Side-chain changes in an antibody Fv against a VapC family toxin

The target is a VapC family toxin of a type II toxin-antitoxin system from Actinomycetota.

Target sequence: MRSGRGTRESGMILVDTSVLVHAVGAEHPLREPGRALIEAVGAGTVAATTTVEVLQEFAHVRAQRRTRADAARLTRAYAALFDPLLRVDAEDLDIGLRLFTEHARLGCLDAVLAAASMRRQHITGIASADSAFGAVAEVTWHDLGDPDLGSILGLSV

Starting Fv, numbered sequentially along each chain: VH: QVQLQQPGAELVRPGASVKLSCKASGYSFKYHGLNWFKQRPDQGLEWIGRIYPGDGKTHYNQKFKDKAILTVDRSSSTAYMQLSSLTSEDSAVYYCTRIGLDLETFIPKSYWGQGTSVTVSS VL: DVVMTQTPLSLPVSLGDQASISCRSSQTLLNSKGNNLLHWYLQKPGQSPKLLIYKASNRASGVPDRFSGSGSGTDFTLKISRVEAEDLGVYFCSQTKDTPLTFGGGTKLEIK

Folding the sequences together gives this model.
Amino acid sequence: MRSGRGTRESGMILVDTSVLVHAVGAEHPLREPGRALIEAVGAGTVAATTTVEVLQEFAHVRAQRRTRADAARLTRAYAALFDPLLRVDAEDLDIGLRLFTEHARLGCLDAVLAAASMRRQHITGIASADSAFGAVAEVTWHDLGDPDLGSILGLSV
Amino acid sequence: QVQLQQPGAELVRPGASVKLSCKASGYSFKYHGLNWFKQRPDQGLEWIGRIYPGDGKTHYNQKFKDKAILTVDRSSSTAYMQLSSLTSEDSAVYYCTRIGLDLETFIPKSYWGQGTSVTVSS
Amino acid sequence: DVVMTQTPLSLPVSLGDQASISCRSSQTLLNSKGNNLLHWYLQKPGQSPKLLIYKASNRASGVPDRFSGSGSGTDFTLKISRVEAEDLGVYFCSQTKDTPLTFGGGTKLEIK
Repeated sequence: MRSGRGTRESGMILVDTSVLVHAVGAEHPLREPGRALIEAVGAGTVAATTTVEVLQEFAHVRAQRRTRADAARLTRAYAALFDPLLRVDAEDLDIGLRLFTEHARLGCLDAVLAAASMRRQHITGIASADSAFGAVAEVTWHDLGDPDLGSILGLSV
Repeated sequence: QVQLQQPGAELVRPGASVKLSCKASGYSFKYHGLNWFKQRPDQGLEWIGRIYPGDGKTHYNQKFKDKAILTVDRSSSTAYMQLSSLTSEDSAVYYCTRIGLDLETFIPKSYWGQGTSVTVSS
Repeated sequence: DVVMTQTPLSLPVSLGDQASISCRSSQTLLNSKGNNLLHWYLQKPGQSPKLLIYKASNRASGVPDRFSGSGSGTDFTLKISRVEAEDLGVYFCSQTKDTPLTFGGGTKLEIK
């Protein structure tokens, strides 16, 4: 079997907390791009995953905006959607802490996520609304606000 | 209330062309790819291709590459498929579709137009 | 192209019977994430197809639990535990692992 267009995808992308929050959040210009990406993951046309740590951050943010029960329900739904999750380890943390100290706009969780992306050949980028990822040369950042997010969505199978 | 509206029928002559429309409503048109399918009673369903309205990029089934042209008009939220050099083999029902997701459960949904019945009559 | 072979082509049943439909693919539908990209649709008379089962075994929104899907790799089965009148129509399996997207030839479920 040679790879077709959808099967020629070399790997998968990571999604960060901003994608998850916008997709289920209040009206916002990034809600529809976020929803479109999550729908494509659910349909199997975009290969993507995330981490327990991103899901924990999502649950925290969502619970502050809604209820704990709502946050837990959506977090379980996301965990099932992205199964299997990417396991973050101590080496990811160590490299992430270096990125964290080097990039003032990059939060620590995002820095560790960037490190996790960098350390794995099958992870080809990070989808996020946060432009801080663009400062990390080794990370391919897929800007959720990019009108041409279609390079991911338009070619997915 | 996602809807994909297609005209019900088209009667066309052999050798002519037809442009089938698919008007979308109830969602942000530019962010969701649309697929087109052909269904004949004896042949089942065949995928023709997909278009992403955001940038107009297309991906065609090789079988249909010289038969179908997919386009969009973002201002009217309408997708089009032009079929050329029509023969009796092109008589079929044609559907436009998109995949969605129930945001309460994250279970996929499929949205299909009603289908356009194209009859190529000699 | 991935060839999808459905059996049987026609399945006459009595109400309340169990029905079983087979779908076989010419290539594995299991992707690198461990998902089988095999889906089942029902097309009722005069209607467009509707998604029943996605990724081999998961029911779509609003689909009764009498519908179940199973299988992996190249062999898949749709079962209806107790057929009801609203289940009449043509069932299709489809795959989304490779382009072109392809469908089985269909199985017509009809009441005796």

All structures here are predicted, and every verdict on binding is computed from them rather than measured.

Trial 1. The change is VH H32F, in CDR-H1, where the histidine rests against target A36 and hydrogen-bonds to target E39. By the model, the variant is less likely to bind, and the starting design remains the incumbent. The predicted pose is too uncertain to assign new contacts. Phenylalanine keeps a flat ring but has no polar group to offer a carboxylate, which may be the cost.

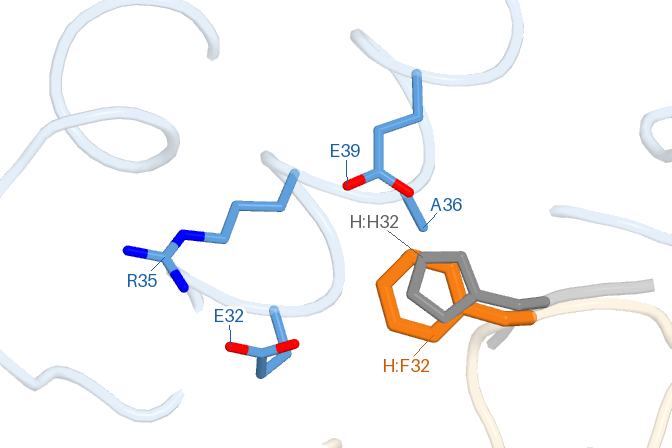
VH H32F near target E32, R35, A36 and E39, with the old side chain in gray, the new one in orange and target residues in blue. Each close-up shows one of several predicted models, with close polar atoms joined by dashes; the description keeps to bonds found in a majority of the models.

Trial 2. VH G100R puts a long, positive side chain in CDR-H3, where the glycine only grazes target E39. The model finds this design far less likely to bind, so the change is dropped. No reliable pose emerges, and there are no contacts to explain the result. An acidic neighbor on the target is evidently not enough to make arginine suitable, perhaps because VH R98 already forms a salt bridge with E39.

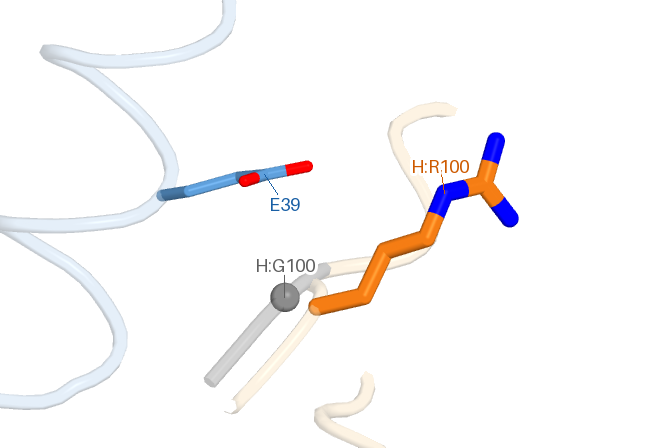
VH G100R beside target E39.

Trial 3. VH P108L replaces a CDR-H3 proline that makes only glancing contact with target G42. The design is more likely to bind, by the model, and becomes the incumbent. Leucine lies against target G42 and A43, while VH I99 gives up its own contact with A43. These small helical residues leave a surface that a branched nonpolar side chain can plausibly cover better than proline. Removing proline may also let the loop adjust.

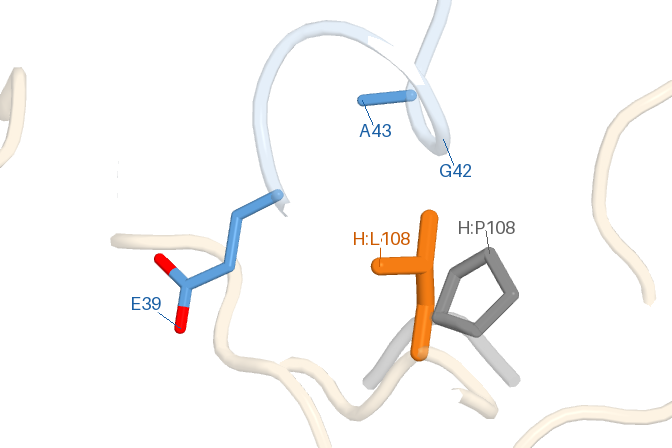
VH P108L with target E39, G42 and A43.

Trial 4. VH H32Y returns to the histidine that touches target A36 and hydrogen-bonds to target E39. The predicted likelihood of binding is about the same, and histidine stays. Tyrosine contacts A36 and E39 and makes its hydrogen bond to target E32 instead. Elsewhere, VH F106 reaches target L81 and VL T96 reaches target V157. Set beside the phenylalanine of trial 1, this suggests that the ring needs a polar group able to engage one of the nearby glutamates.

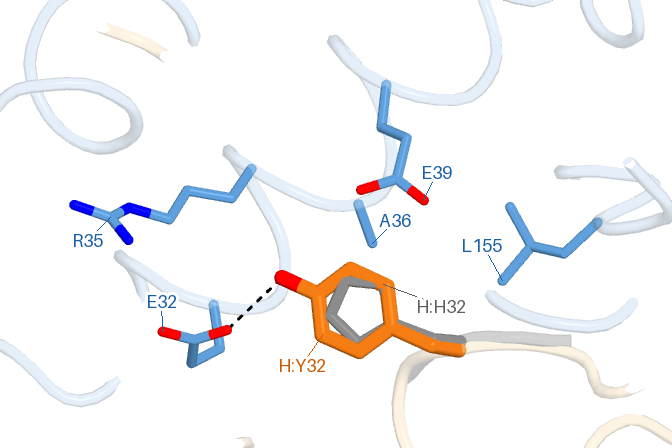
VH H32Y among target E32, R35, A36, E39 and L155.

Trial 5. The change is VL D98Y, at a CDR-L3 aspartate with no consistent contact with the target. The model rates the variant about as likely to bind as the incumbent, which is retained. Tyrosine settles against target T7, VL T99 gains a main-chain hydrogen bond with target G6, and VH F106 again meets target L81. Contacts with the target's N-terminal loop, which is probably flexible, apparently need not bring an advantage.

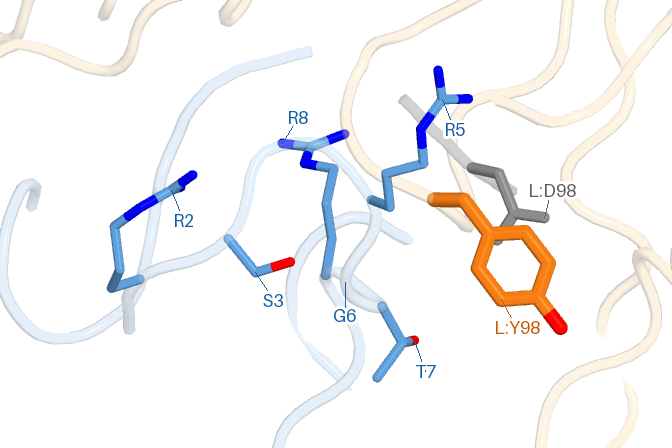
VL D98Y alongside target R2, S3, R5, G6, T7 and R8.

Trial 6. VH L108H swaps the leucine covering target G42 and A43 for a polar ring. Binding becomes far less likely in the model, and leucine is kept. Histidine still touches both residues and adds a hydrogen bond to the G42 backbone. Along the same loop, VH L103 gains target A23 and VH F106 loses target L74. The contacts alone do not account for so large a drop. Possibly this largely nonpolar patch accommodates the imidazole poorly, disturbing how CDR-H3 sits.

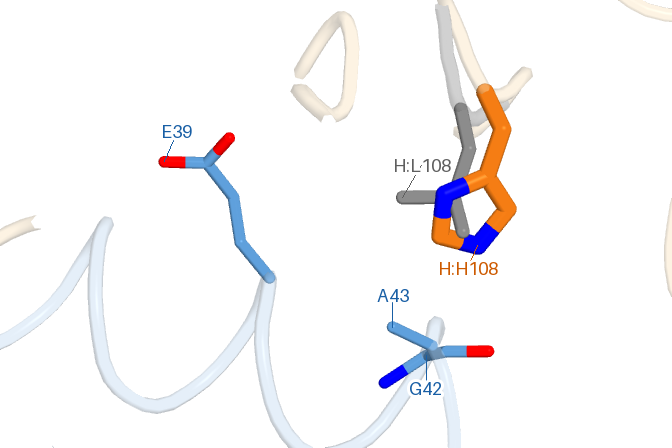
VH L108H with target E39, G42 and A43.

Trial 7. VH Y31F removes the hydroxyl from a CDR-H1 tyrosine that lies against target E32, P33 and L149. The modelled chance of binding hardly moves, so the incumbent stands. Phenylalanine keeps E32 and P33 but no longer reaches L149. Neither the hydroxyl nor that outlying contact seems to contribute much.

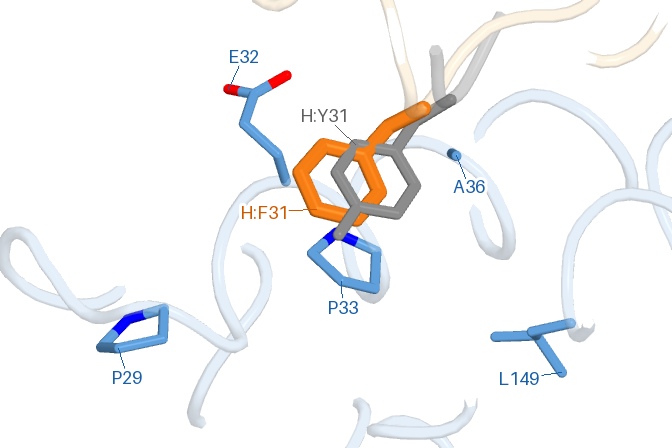
VH Y31F near target P29, E32, P33, A36 and L149.

Trial 8. VL T99D introduces a negative charge in CDR-L3, at a threonine that has no persistent target contact in the incumbent. By the model, this design is more likely to bind, and it is carried forward. Aspartate nestles against target G4, R5 and R8, forming a salt bridge with R8 and a main-chain hydrogen bond with G6. At the target's other end, VH G33 bonds backbone to backbone with L155, and VH N35 hydrogen-bonds to S156. A carboxylate probably helps anchor the arginine-rich N-terminal loop, and may offset the like charges of VH R50 and target R8, which now lie close together.

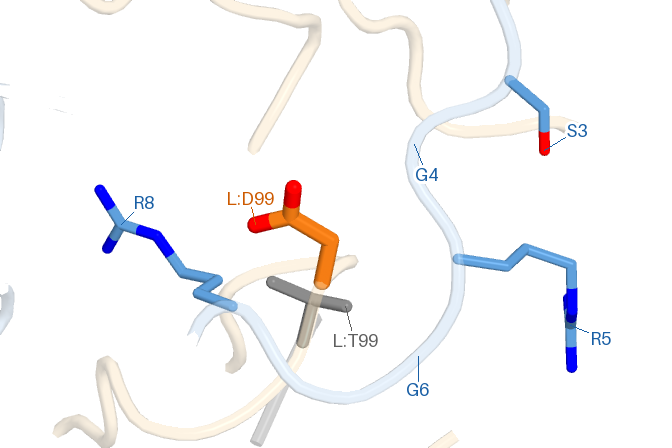
VL T99D with target S3, G4, R5, G6 and R8.

Trial 9. VL D99S takes away the carboxylate paired with target R8, at the residue that also contacts target G4, R5 and G6. The result is less likely to bind, according to the model, and aspartate stays. The pose shifts and serine touches only target M1. The VH G33 and N35 bonds to the target's C-terminal tail disappear, and VH R50 moves apart from R8. Since both threonine and serine do worse than aspartate, the charge is the likely source of its advantage.

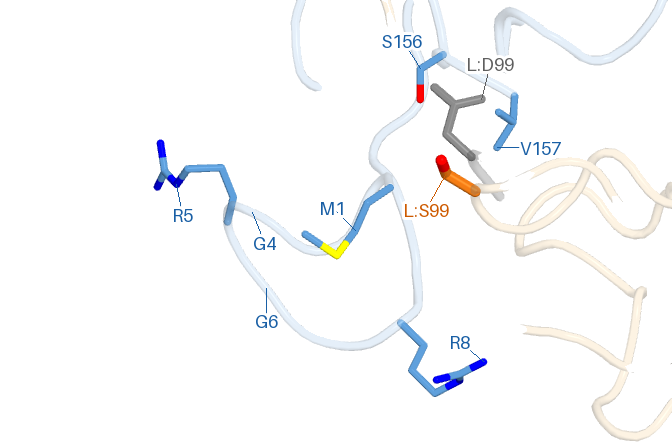
VL D99S with target M1, G4, R5, G6, R8, S156 and V157.

Trial 10. VH Y52Q changes a CDR-H2 tyrosine that spreads across target G150, S151, G154 and S156. The design is neither more nor less likely to bind by any clear margin in the model, and tyrosine is retained. Glutamine trades that broad contact for a hydrogen bond to S156, while VH R50 comes against target R8. The VH G33 and N35 bonds to the tail are lost, as is the contact of VH D55 with target D148. The tail appears able to settle in more than one way against a neutral residue here.

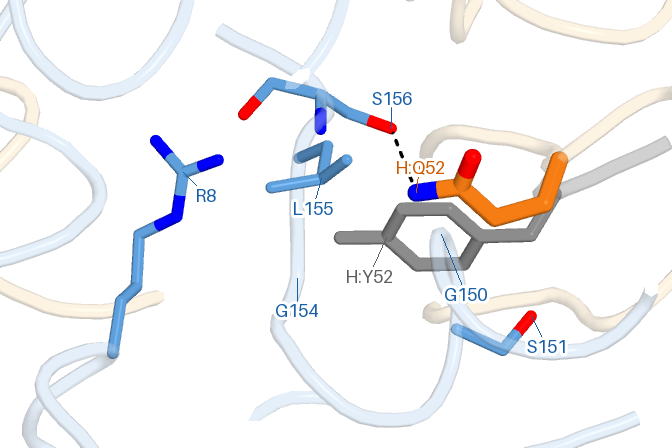
VH Y52Q with target R8, G150, S151, G154, L155 and S156.

Trial 11. VH Y31L puts an aliphatic side chain in place of the ring resting on target E32 and P33. Again the model sees about the same likelihood of binding, and the change is not adopted. Leucine holds both contacts, and VH H59 picks up target R2. Together with trial 7, this suggests that the position supplies nonpolar surface and need not be aromatic.

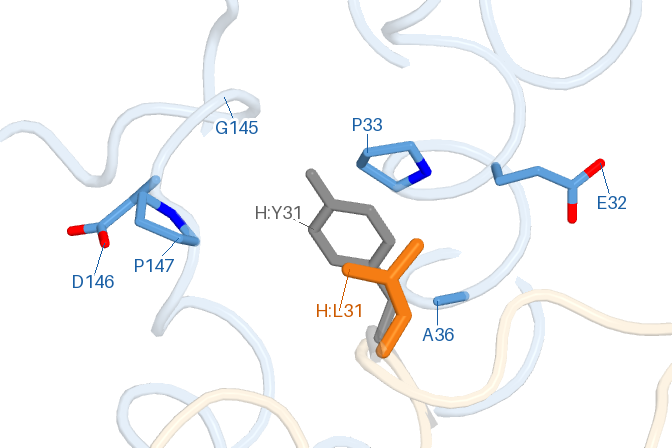
VH Y31L near target E32, P33, A36, G145, D146 and P147.

Trial 12. VH G100E places an acid at the glycine that skims target E39. Predicted binding is about as likely as before, leaving the incumbent in place. Glutamate also makes only marginal contact with E39. The VH G33 and N35 bonds to the tail drop out, and VH Y52 loses target S151. Because a sizeable side chain is tolerated, lack of room is an incomplete explanation for trial 2. Arginine's charge or greater reach may matter, but the contacts do not settle it.

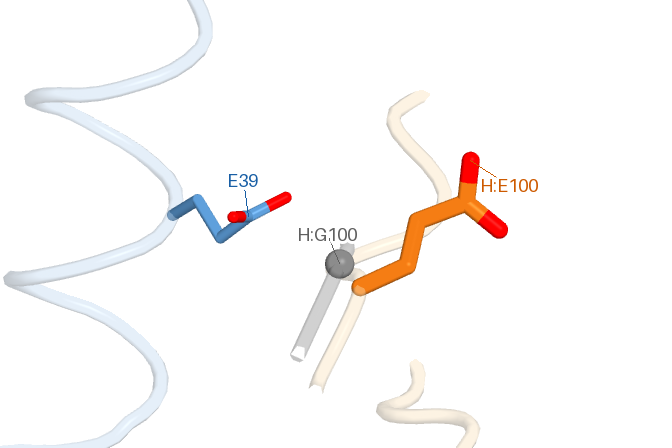
VH G100E beside target E39.

Trial 13. The change is VH I99W, in CDR-H3, where isoleucine touches target V157, the last residue of the chain. The model makes this design far more likely to bind, and it takes over as the incumbent. Tryptophan keeps V157 and also reaches target A43, although VH E104 loses a salt bridge with target R73. The broad indole probably fills the space between the target's helix and its tail, burying nonpolar surface on both.

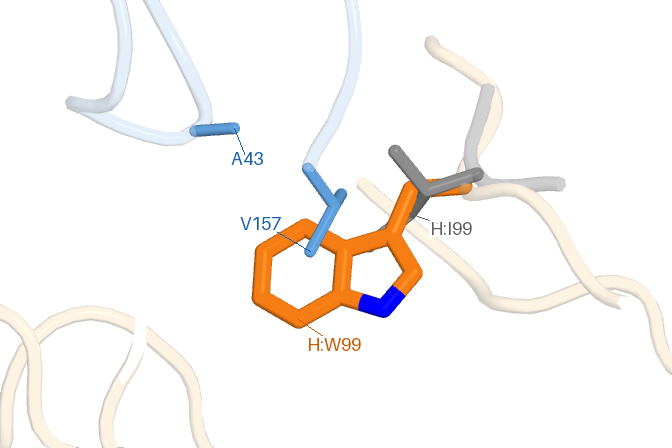
VH I99W with target A43 and V157.

Trial 14. VL D98E lengthens an aspartate that now lies against target G6 and T7. The modelled likelihood of binding is essentially unchanged, so aspartate remains. Glutamate keeps both contacts and hydrogen-bonds to the T7 backbone, and VH Q62 gains a bond to target S3. Meanwhile VL N31 loses its bond to the target G44 backbone, and VL K55 leaves target G42. Gains and losses may cancel, and as in trial 5 the position seems permissive.

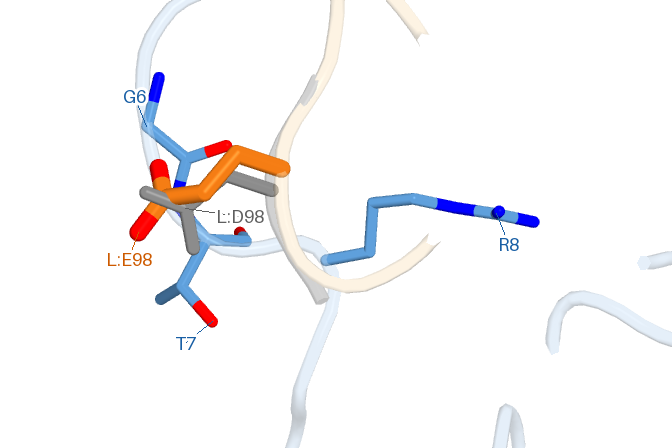
VL D98E alongside target G6, T7 and R8.

Trial 15. VH W99M substitutes a slender, flexible side chain for the indole spanning target A43 and V157. This variant is less likely to bind, by the model, and tryptophan is kept. Methionine touches only V157, as isoleucine did just before trial 13. VL K33 gains target A47, and VL K55 loses target G42. Nonpolar character alone seems insufficient without the breadth to reach both surfaces.

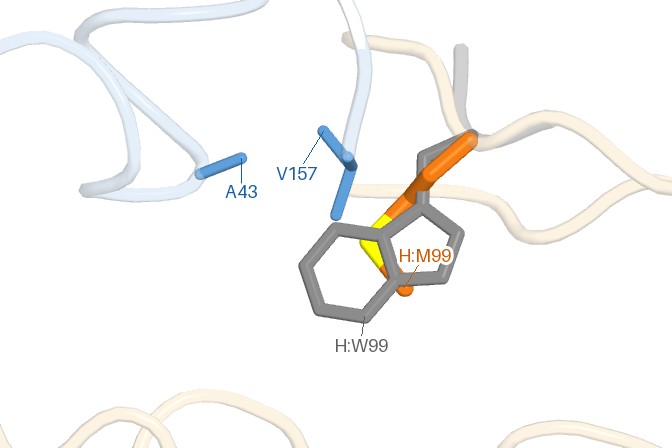
VH W99M with target A43 and V157.

Trial 16. VH Y52R brings a positive charge to the tyrosine lying along target G150, S151, G154, L155 and S156. By the model, binding is far less likely, and the incumbent holds. Arginine hydrogen-bonds to the G150 backbone and touches S151 and S156. VH R50 gains a bond to S156, and VL D98 one to the target T7 backbone. The VH G33, N35 and D55 contacts lost in trial 10 are lost again, but glutamine tolerated that, so they cannot explain the drop by themselves. A likelier cause is extra positive charge near VH R50 and target R8.

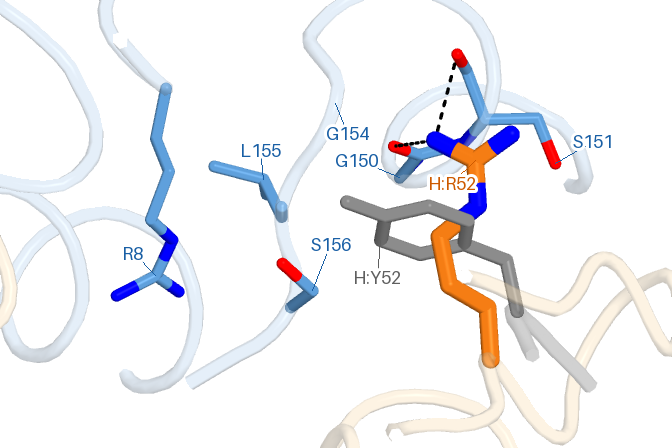
VH Y52R with target R8, G150, S151, G154, L155 and S156.

The best design overall is that of trial 13, carrying VH I99W/P108L and VL T99D. The model finds it far more likely to bind than the starting Fv and is confident in its interface.

Final Fv: VH: QVQLQQPGAELVRPGASVKLSCKASGYSFKYHGLNWFKQRPDQGLEWIGRIYPGDGKTHYNQKFKDKAILTVDRSSSTAYMQLSSLTSEDSAVYYCTRWGLDLETFILKSYWGQGTSVTVSS VL: DVVMTQTPLSLPVSLGDQASISCRSSQTLLNSKGNNLLHWYLQKPGQSPKLLIYKASNRASGVPDRFSGSGSGTDFTLKISRVEAEDLGVYFCSQTKDDPLTFGGGTKLEIK

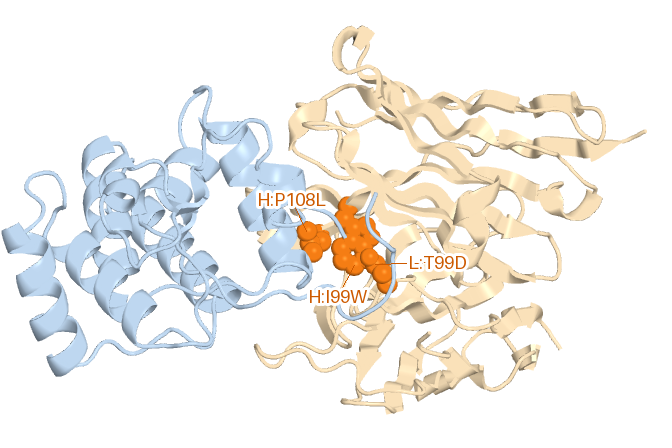
The whole final complex, with the target in pale blue, the binder in pale orange and the side chains that differ from the start as orange spheres.

For this target, the predictions favor nonpolar coverage of the helix end at G42 and A43, with leucine at VH 108 and a broad tryptophan at VH 99 that also reaches target V157. They favor aspartate at VL 99, opposite target R8, and a hydrogen-bonding ring, histidine or tyrosine, at VH 32 near target E32 and E39. The modelled interface also rests on residues that were never varied: VH R98 pairs with target E39, VH L101 lies against target I38 and E39, and VH F106 sits among target V24, I38, L74, A77, Y78 and L81.

There is latitude at VH 31 (tyrosine, phenylalanine or leucine), VH 52 (tyrosine or glutamine), VH 100 (glycine or glutamate) and VL 98 (aspartate, glutamate or tyrosine). The predictions weigh most heavily against arginine at VH 52 or VH 100 and histidine at VH 108. They also disfavor phenylalanine at VH 32, a smaller side chain at VH 99 and loss of the acid at VL 99. An added hydrogen bond is a poor guide on its own, since predicted gains here come with side chains that match the shape and charge of the surface they face.